Shaping a minibinder against a DUF968 domain

The target is a DUF968 domain-containing protein from Flavobacteriaceae, possibly one domain of a longer chain.

Target sequence: MKEKRIQSRKHLEFVCSLDCCIKDISCQGPIQAHHLLKPWIGSRGMGMRADDRNAIPLCFYHHAQLHTKYGNEERFFERYFRSPDYGRKLAASLWKKNN

Its site spans helical residues including Leu12, Glu13, Cys16, Phe60, Tyr61 and His67, a strand from Gln32 to His34, and loops carrying Gln28 to Pro30 and Arg49.

Starting binder, 94 residues: MKSFREKLEEIHKELIELEENVDEPDASYIFEAIIMKLFELISDNEEYKDKLNELIDEMMSALGINDLEDADEDDLREMIRNFIDLLEKILKEQ

Structure prediction before any mutation:
Amino acid sequence: MKEKRIQSRKHLEFVCSLDCCIKDISCQGPIQAHHLLKPWIGSRGMGMRADDRNAIPLCFYHHAQLHTKYGNEERFFERYFRSPDYGRKLAASLWKKNN
Amino acid sequence: MKSFREKLEEIHKELIELEENVDEPDASYIFEAIIMKLFELISDNEEYKDKLNELIDEMMSALGINDLEDADEDDLREMIRNFIDLLEKILKEQ
Repeated sequence: MKEKRIQSRKHLEFVCSLDCCIKDISCQGPIQAHHLLKPWIGSRGMGMRADDRNAIPLCFYHHAQLHTKYGNEERFFERYFRSPDYGRKLAASLWKKNN
Repeated sequence: MKSFREKLEEIHKELIELEENVDEPDASYIFEAIIMKLFELISDNEEYKDKLNELIDEMMSALGINDLEDADEDDLREMIRNFIDLLEKILKEQ
């Protein structure tokens, strides 16, 4: 089923204005709007990332760590927050805040 | 036990190799991993940390991207080249 993808530059700029959602002593580099690998809303096509409603703030360090060390968001958020769906809940919260 | 210069030379070599393979599907993630190594290596040097953060921020802003994965192959190659130039400058100071 095709879903209409939402793109919002304004939302990504908002996300990038926030602190890294991990926000620990290891944080380094600018904040990136990381698009969830398993979105809270919509779907991913092959080779496509989740749409902009699925963005969360990650600094360069933690963004790299997620992709290179974990490769699995649920393990990443289980490690940091004991909540494998933390990223999905956060992305939904950030989108609903102004939409 | 590797010195600061030797570790920096290894990172420099990794960037050169990545520049040659920028068309690989995971190139942006490999780039991030290399930058993470660099941040760790320079963690006690505020001047180098400031320069690195400024470079990343300026490049992402100039490209209009909010996620490094959004950089196309040509943009990624340019970013890698800029980092190579930075490391060569730091190596001259050693």

All structures and binding outcomes here are computed, not measured. Each candidate makes replacements in the parent, the best design so far. Residues belong to the binder unless marked as the target's.

Problem: In helix 2, Glu32 touches target Phe60, His63 and Ala64, hydrogen-bonding to that histidine, while Met36 meets target Tyr61. Asp57 in helix 3 grazes target Pro30. Does Glu32Met + Met36Ala + Asp57Ala make the binder stick better?

Solution: Yes, predicted binding improves, and this becomes the parent. Met32 keeps those neighbors without the hydrogen bond, Ala36 still reaches target Tyr61, and Ala57 makes no lasting contact. Methionine may suit this aromatic patch better than a charge, but no replacement can be credited alone.

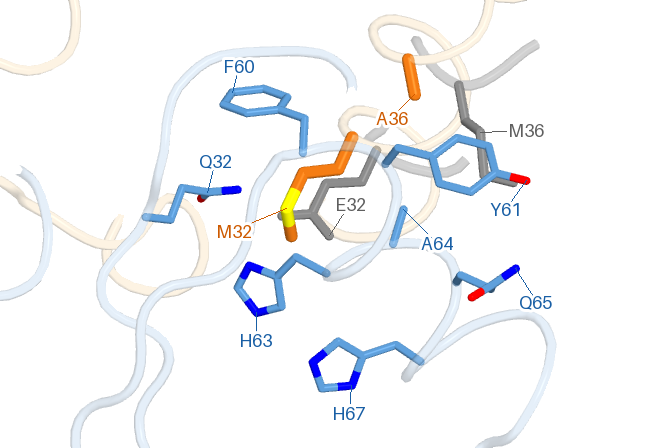
Glu32Met + Met36Ala near target Phe60, Tyr61 and His63, with old side chains gray, new ones orange and target residues blue. Dashes in these pictures mark polar contacts in a single prediction; some don't hold up in repeat predictions, and the text doesn't count them.

Problem: Ile35 in helix 2 rests on target Phe60. Does Ile35Leu affect binding at all?

Solution: Yes, it greatly strengthens predicted binding and is carried forward. Leu35 keeps the contact, while Met32 gains target Gln32, Phe39 gains target Phe60, and Glu40 gains target Gln28. Moving the side chain's branch away from the backbone probably lets the helix settle closer.

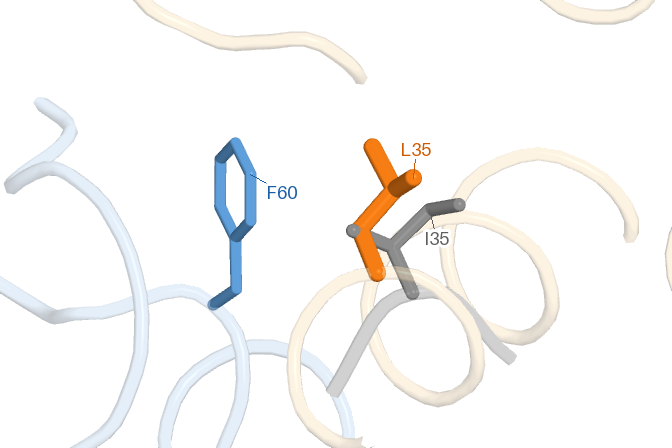
Ile35Leu beside target Phe60.

Problem: Tyr29 in helix 2 touches target His67, Met32 covers target Gln32, Phe60 and His63, and Ile56 in helix 3 meets target Pro30 and Phe60. Does Tyr29Asn + Met32Gln + Ile56Pro bind less or more avidly than the parent?

Solution: Far less avidly, by prediction. No reliable binding arrangement emerges. Two packing residues turn polar and proline may disrupt helix 3; any of these could be responsible.

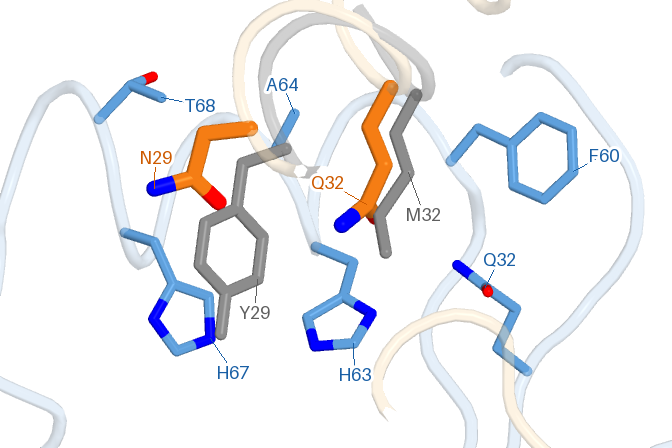
Met32Gln + Tyr29Asn laid onto the parent's pose, near target Phe60, His63 and His67.

Problem: Tyr29 lies against target His67, while Glu46 and Ser61 in helix 3 have no steady target partners. Is Tyr29Lys + Glu46Pro + Ser61Lys an improvement?

Solution: No, a large predicted regression. The binder shifts, Lys29 only brushes target His67 and Thr68, and Met32 trades its partners for target His67. Losing the ring may loosen this end, though the proline could also contribute.

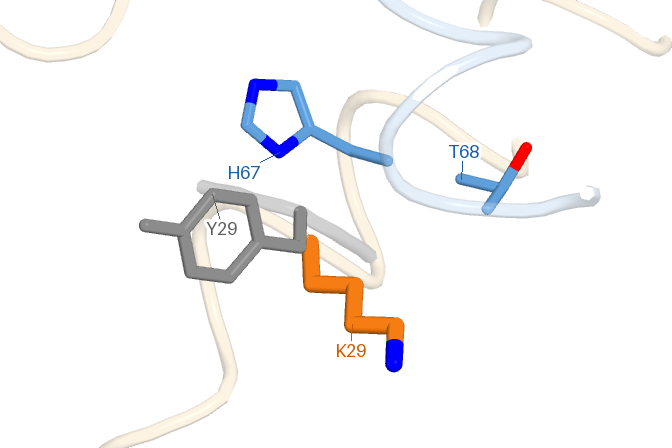
Tyr29Lys near target His67 and Thr68, with the parent laid onto the new pose.

Problem: Glu40 in helix 2 touches target Gln28. In the loop, Asp67 meets target Gln32 and Ala33, and Asp70 forms a salt bridge with target Arg49. Does Glu40Asp + Asp67Asn + Asp70Glu make the binder stick better?

Solution: No, predicted binding worsens. The bridge survives, Asp40 hydrogen-bonds to target Gln28, and Asn67 to the backbone of target Ala33. However, Phe39 leaves target Phe60 and Leu68 stops packing against target Gln32, so extra hydrogen bonds need not mean a better fit.

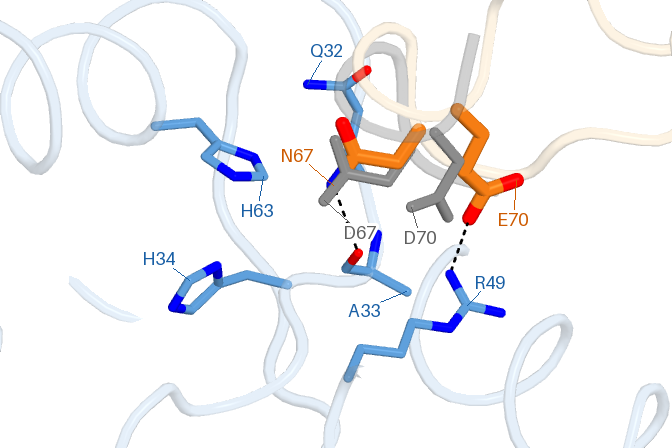
Asp67Asn + Asp70Glu near target Gln32, Ala33 and Arg49.

Problem: Tyr29 contacts target His67, Met60 in helix 3 grazes target Gln32, and loop residue Glu69 skims target His34, His63 and His67. Does Tyr29Arg + Met60Phe + Glu69Lys change binding?

Solution: Yes, it sharply weakens predicted binding. The binder cannot be placed with confidence. Added positive charge near the histidines, or added bulk at 60, may be to blame.

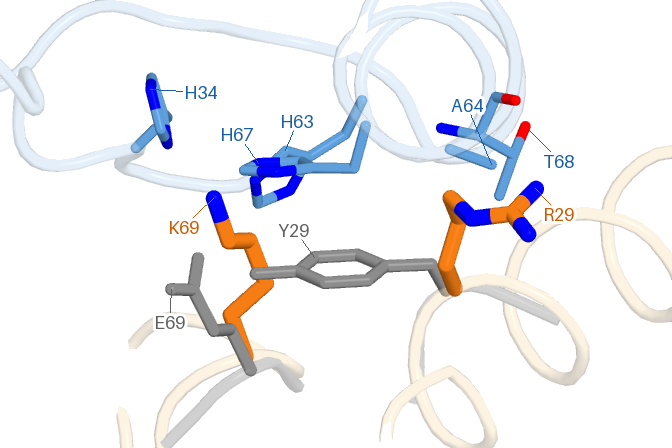
Tyr29Arg + Glu69Lys laid onto the parent's pose, near target His34, His63 and His67.

Problem: Tyr29 touches target His67. In the loop, Asn66 meets target Leu12 and Cys16 and pairs backbones with target Ala33, while Asp72 has no steady partner. Does Tyr29Lys + Asn66His + Asp72Ser bind less or more avidly?

Solution: Far less avidly, in the model. His66 keeps its contacts and adds target Glu13, but Lys29 merely grazes target Thr68, and helix 2 loses several contacts. Lysine at 29 is again a suspect, though not isolated.

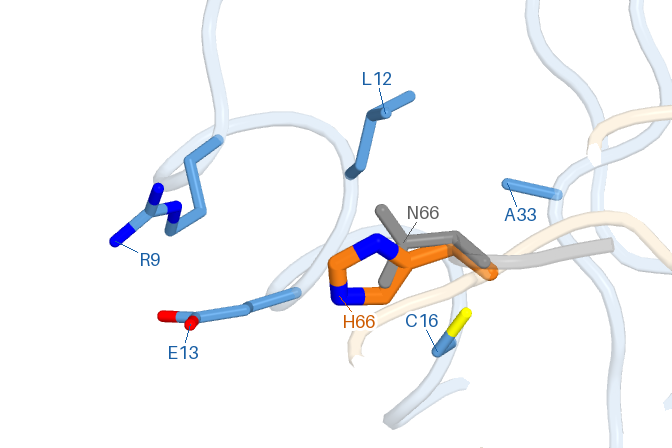
Asn66His near target Leu12, Glu13, Cys16 and Ala33.

Problem: Ala36 touches target Tyr61, and Glu40 target Gln28. Loop residue Leu68 nestles against target Gln32 and Phe60, its backbone hydrogen-bonding to that glutamine. Is Ala36Pro + Glu40Ile + Leu68Phe an improvement?

Solution: No, a steep predicted regression. No dependable complex emerges. Proline may kink the main binding helix, and phenylalanine may crowd the loop.

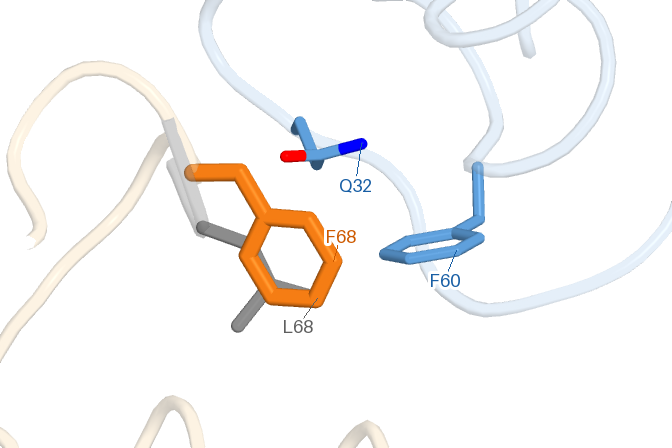
Leu68Phe beside target Gln32 and Phe60.

Problem: Asp67 sits against target Gln32 and Ala33. Does Asp67Tyr make the binder stick better?

Solution: No, predicted binding becomes much worse. With the placement uncertain, new contacts cannot be read. The ring may be too large beside the strand, or the lost charge may matter.

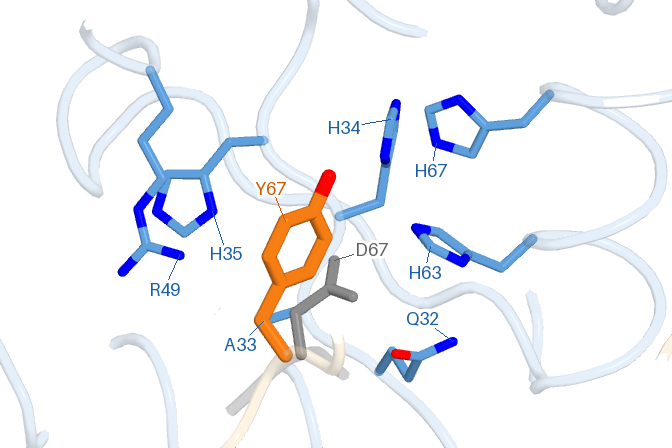
Asp67Tyr near target Gln32, Ala33, His34 and Arg49.

Problem: Leu68 fits against target Gln32 and Phe60. Does Leu68Trp do anything to binding?

Solution: Yes, it severely weakens predicted binding. Again no credible arrangement appears. Tryptophan probably overfills a space suited to leucine, consistent with the earlier phenylalanine candidate.

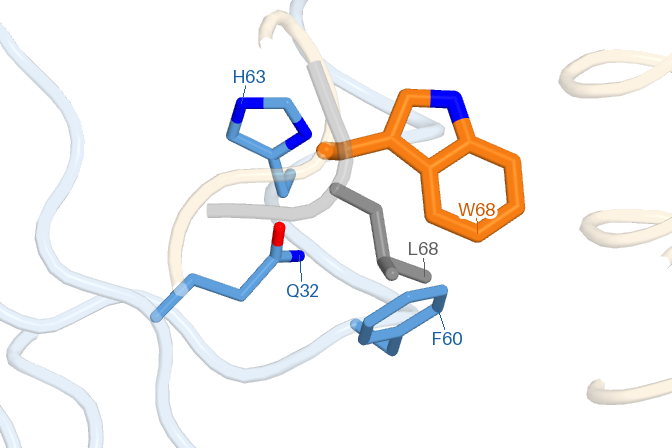
Leu68Trp near target Gln32, Phe60 and His63.

Problem: Ala33 in helix 2 grazes target Ala64, Ala36 meets target Tyr61, and Asn66 contacts target Leu12, Cys16 and Ala33. Does Ala33Met + Ala36Gln + Asn66Asp bind less or more avidly?

Solution: Less avidly, by prediction. Asp66 keeps its contacts, Met33 reaches target Thr68, and Gln36 adds target Ala64 and Gln65. Yet Met32 leaves target Gln32 and Phe60, and Tyr29 leaves target His67, suggesting that longer side chains displace the helix.

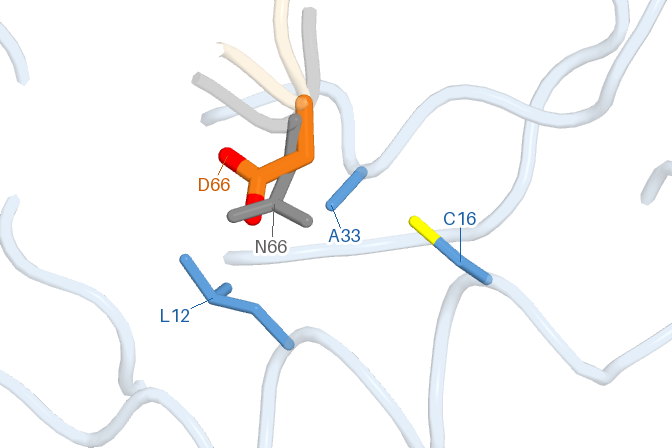
Asn66Asp near target Leu12, Cys16 and Ala33.

Problem: Met32 spans target Gln32, Phe60 and His63. Is Met32Leu an improvement?

Solution: No, a major predicted regression. Leu32 keeps target Phe60 and gains target Ala64, but misses the other two partners. Methionine's reach and flexibility seem to matter beyond its hydrophobicity.

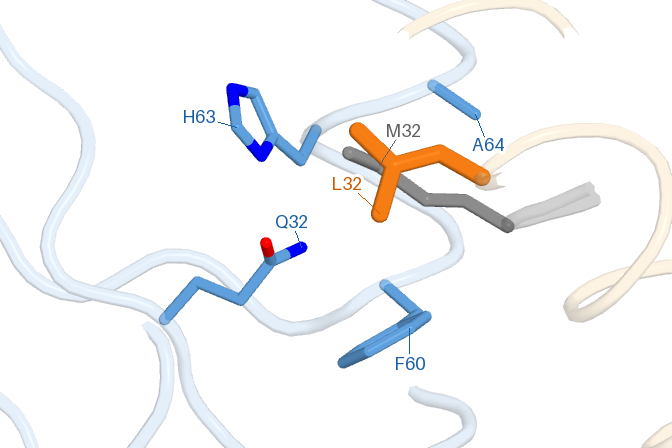
Met32Leu near target Gln32, Phe60, His63 and Ala64.

Problem: Ile30 in helix 2 has no steady target contact, Glu40 meets target Gln28, and Asn53 in helix 3 grazes target Pro30. Does Ile30Arg + Glu40Asp + Asn53Ser make the binder stick better?

Solution: No, predicted binding falls sharply. Asp40 hydrogen-bonds to target Gln28 and Glu69 gains a salt bridge to target Arg49, but Met32, Ile56 and Asn66 each lose a partner. Arg30 might disturb the binder's own fold; the contacts leave the cause open.

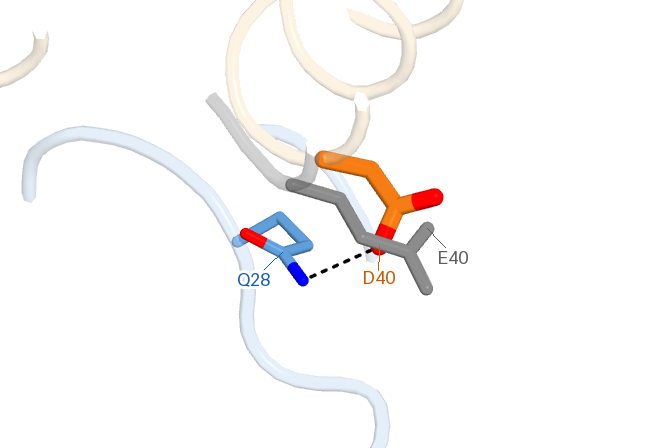
Glu40Asp beside target Gln28.

Problem: Ala36 touches target Tyr61, Phe39 in helix 2 covers target Gln28 through Pro30 and Phe60, and Leu68 meets target Gln32 and Phe60. Does Ala36Leu + Phe39His + Leu68Arg alter binding?

Solution: Yes, it greatly weakens predicted binding. The model finds no convincing placement. Two hydrophobic contacts become polar or charged, probably a poor match around target Phe60, and Leu36 adds bulk.

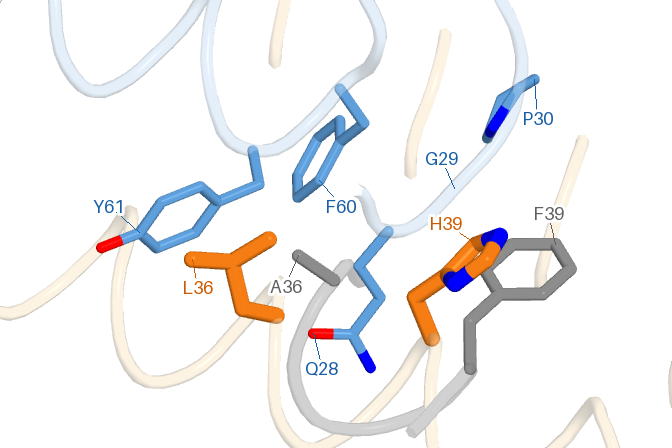
Phe39His + Ala36Leu near target Gln28, Pro30, Phe60 and Tyr61.

Problem: Tyr29 rests on target His67, Phe39 on target Gln28 through Pro30 and Phe60, and Leu68 on target Gln32 and Phe60. Does Tyr29Gln + Phe39Tyr + Leu68Ile bind less or more avidly?

Solution: Much less avidly, as computed. Gln29 keeps its partner, but Tyr39 loses target Gly29 and Pro30. Ile68 retains the backbone hydrogen bond to target Gln32 without packing there. Small shape changes apparently suffice to spoil the fit.

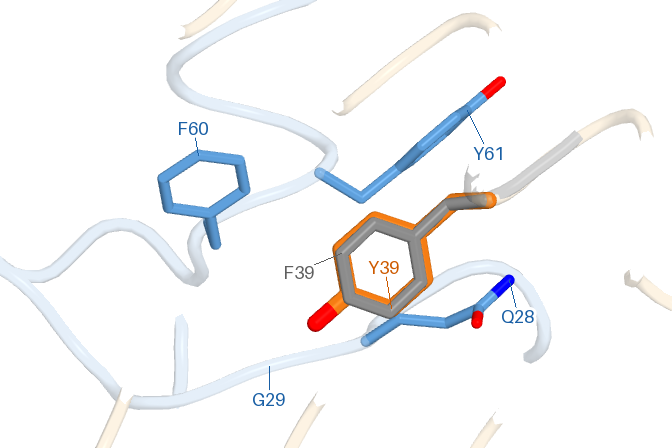
Phe39Tyr near target Gln28, Gly29 and Phe60, with the parent laid onto the new pose.

Problem: Ala33 lightly touches target Ala64. Is Ala33Val an improvement?

Solution: No, a large predicted regression. Val33 makes the same slight contact, and Asp67 loses target Gln32, which hardly explains the drop. Valine's extra bulk or poorer helix preference may be responsible.

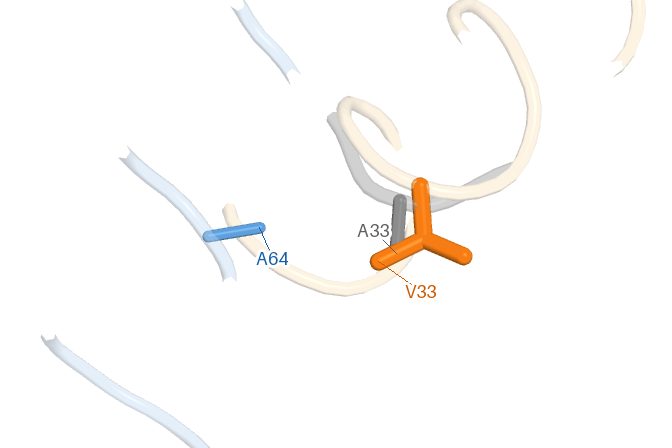
Ala33Val beside target Ala64.

Problem: Phe31 in helix 2 has no steady target partner, Asn53 grazes target Pro30, and Asn66 contacts target Leu12, Cys16 and Ala33. Does Phe31Leu + Asn53Thr + Asn66Tyr make the binder stick better?

Solution: Yes, predicted binding improves, and these replacements are kept. Tyr66 preserves the old contacts and adds packing and a hydrogen bond with target Glu13, although Phe39 leaves target Phe60 and Leu68 packs less fully. Leu31 and Thr53 make no steady contact, so tyrosine is the likeliest contributor, though it is never tested alone.

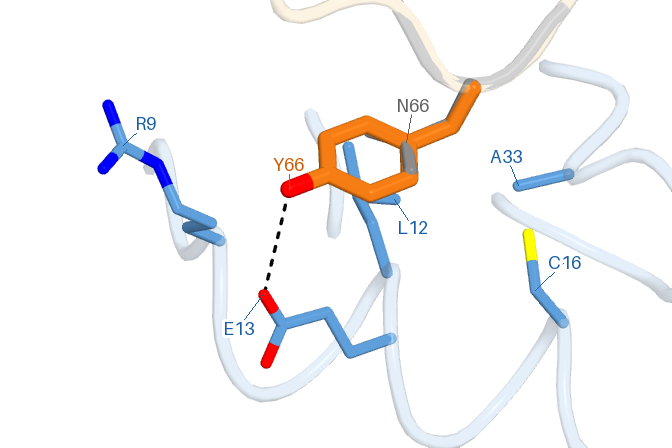
Asn66Tyr near target Leu12, Glu13, Cys16 and Ala33.

The best design carries Phe31Leu + Glu32Met + Ile35Leu + Met36Ala + Asn53Thr + Asp57Ala + Asn66Tyr. It is predicted to bind far better than the start, with a confidently modelled interface.

Final sequence: MKSFREKLEEIHKELIELEENVDEPDASYILMAILAKLFELISDNEEYKDKLTELIAEMMSALGIYDLEDADEDDLREMIRNFIDLLEKILKEQ

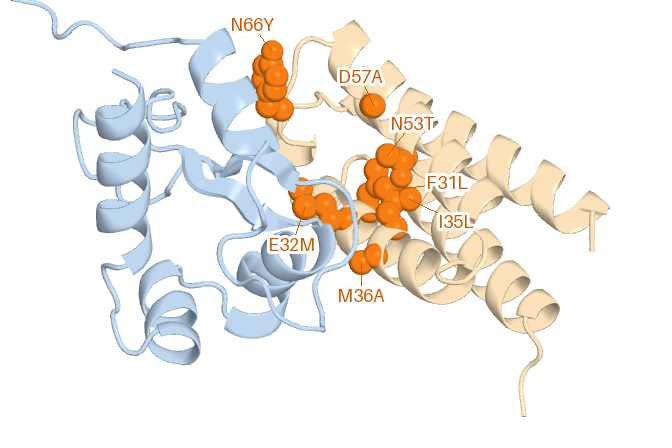
The final complex, target pale blue and binder pale orange, with side chains that differ from the start as orange spheres.

The predictions favor closely fitted hydrophobic side chains around target Phe60: flexible Met32, Leu35 and Leu68, supported by Ile56. Small alanines suit 33 and 36. On less direct evidence, the rings of Tyr29 and Phe39 suit target His67 and the target's Gln28 to Pro30 loop.

In the binder's loop, the favored design pairs backbones with the target strand, extends Tyr66 toward target Glu13, keeps Asp67 compact, and offers Asp70 to target Arg49. The predictions discourage branched residues at 32 and 33 and large rings at 67 and 68. Helical prolines and added positive charges also look risky, though they appear only alongside other replacements.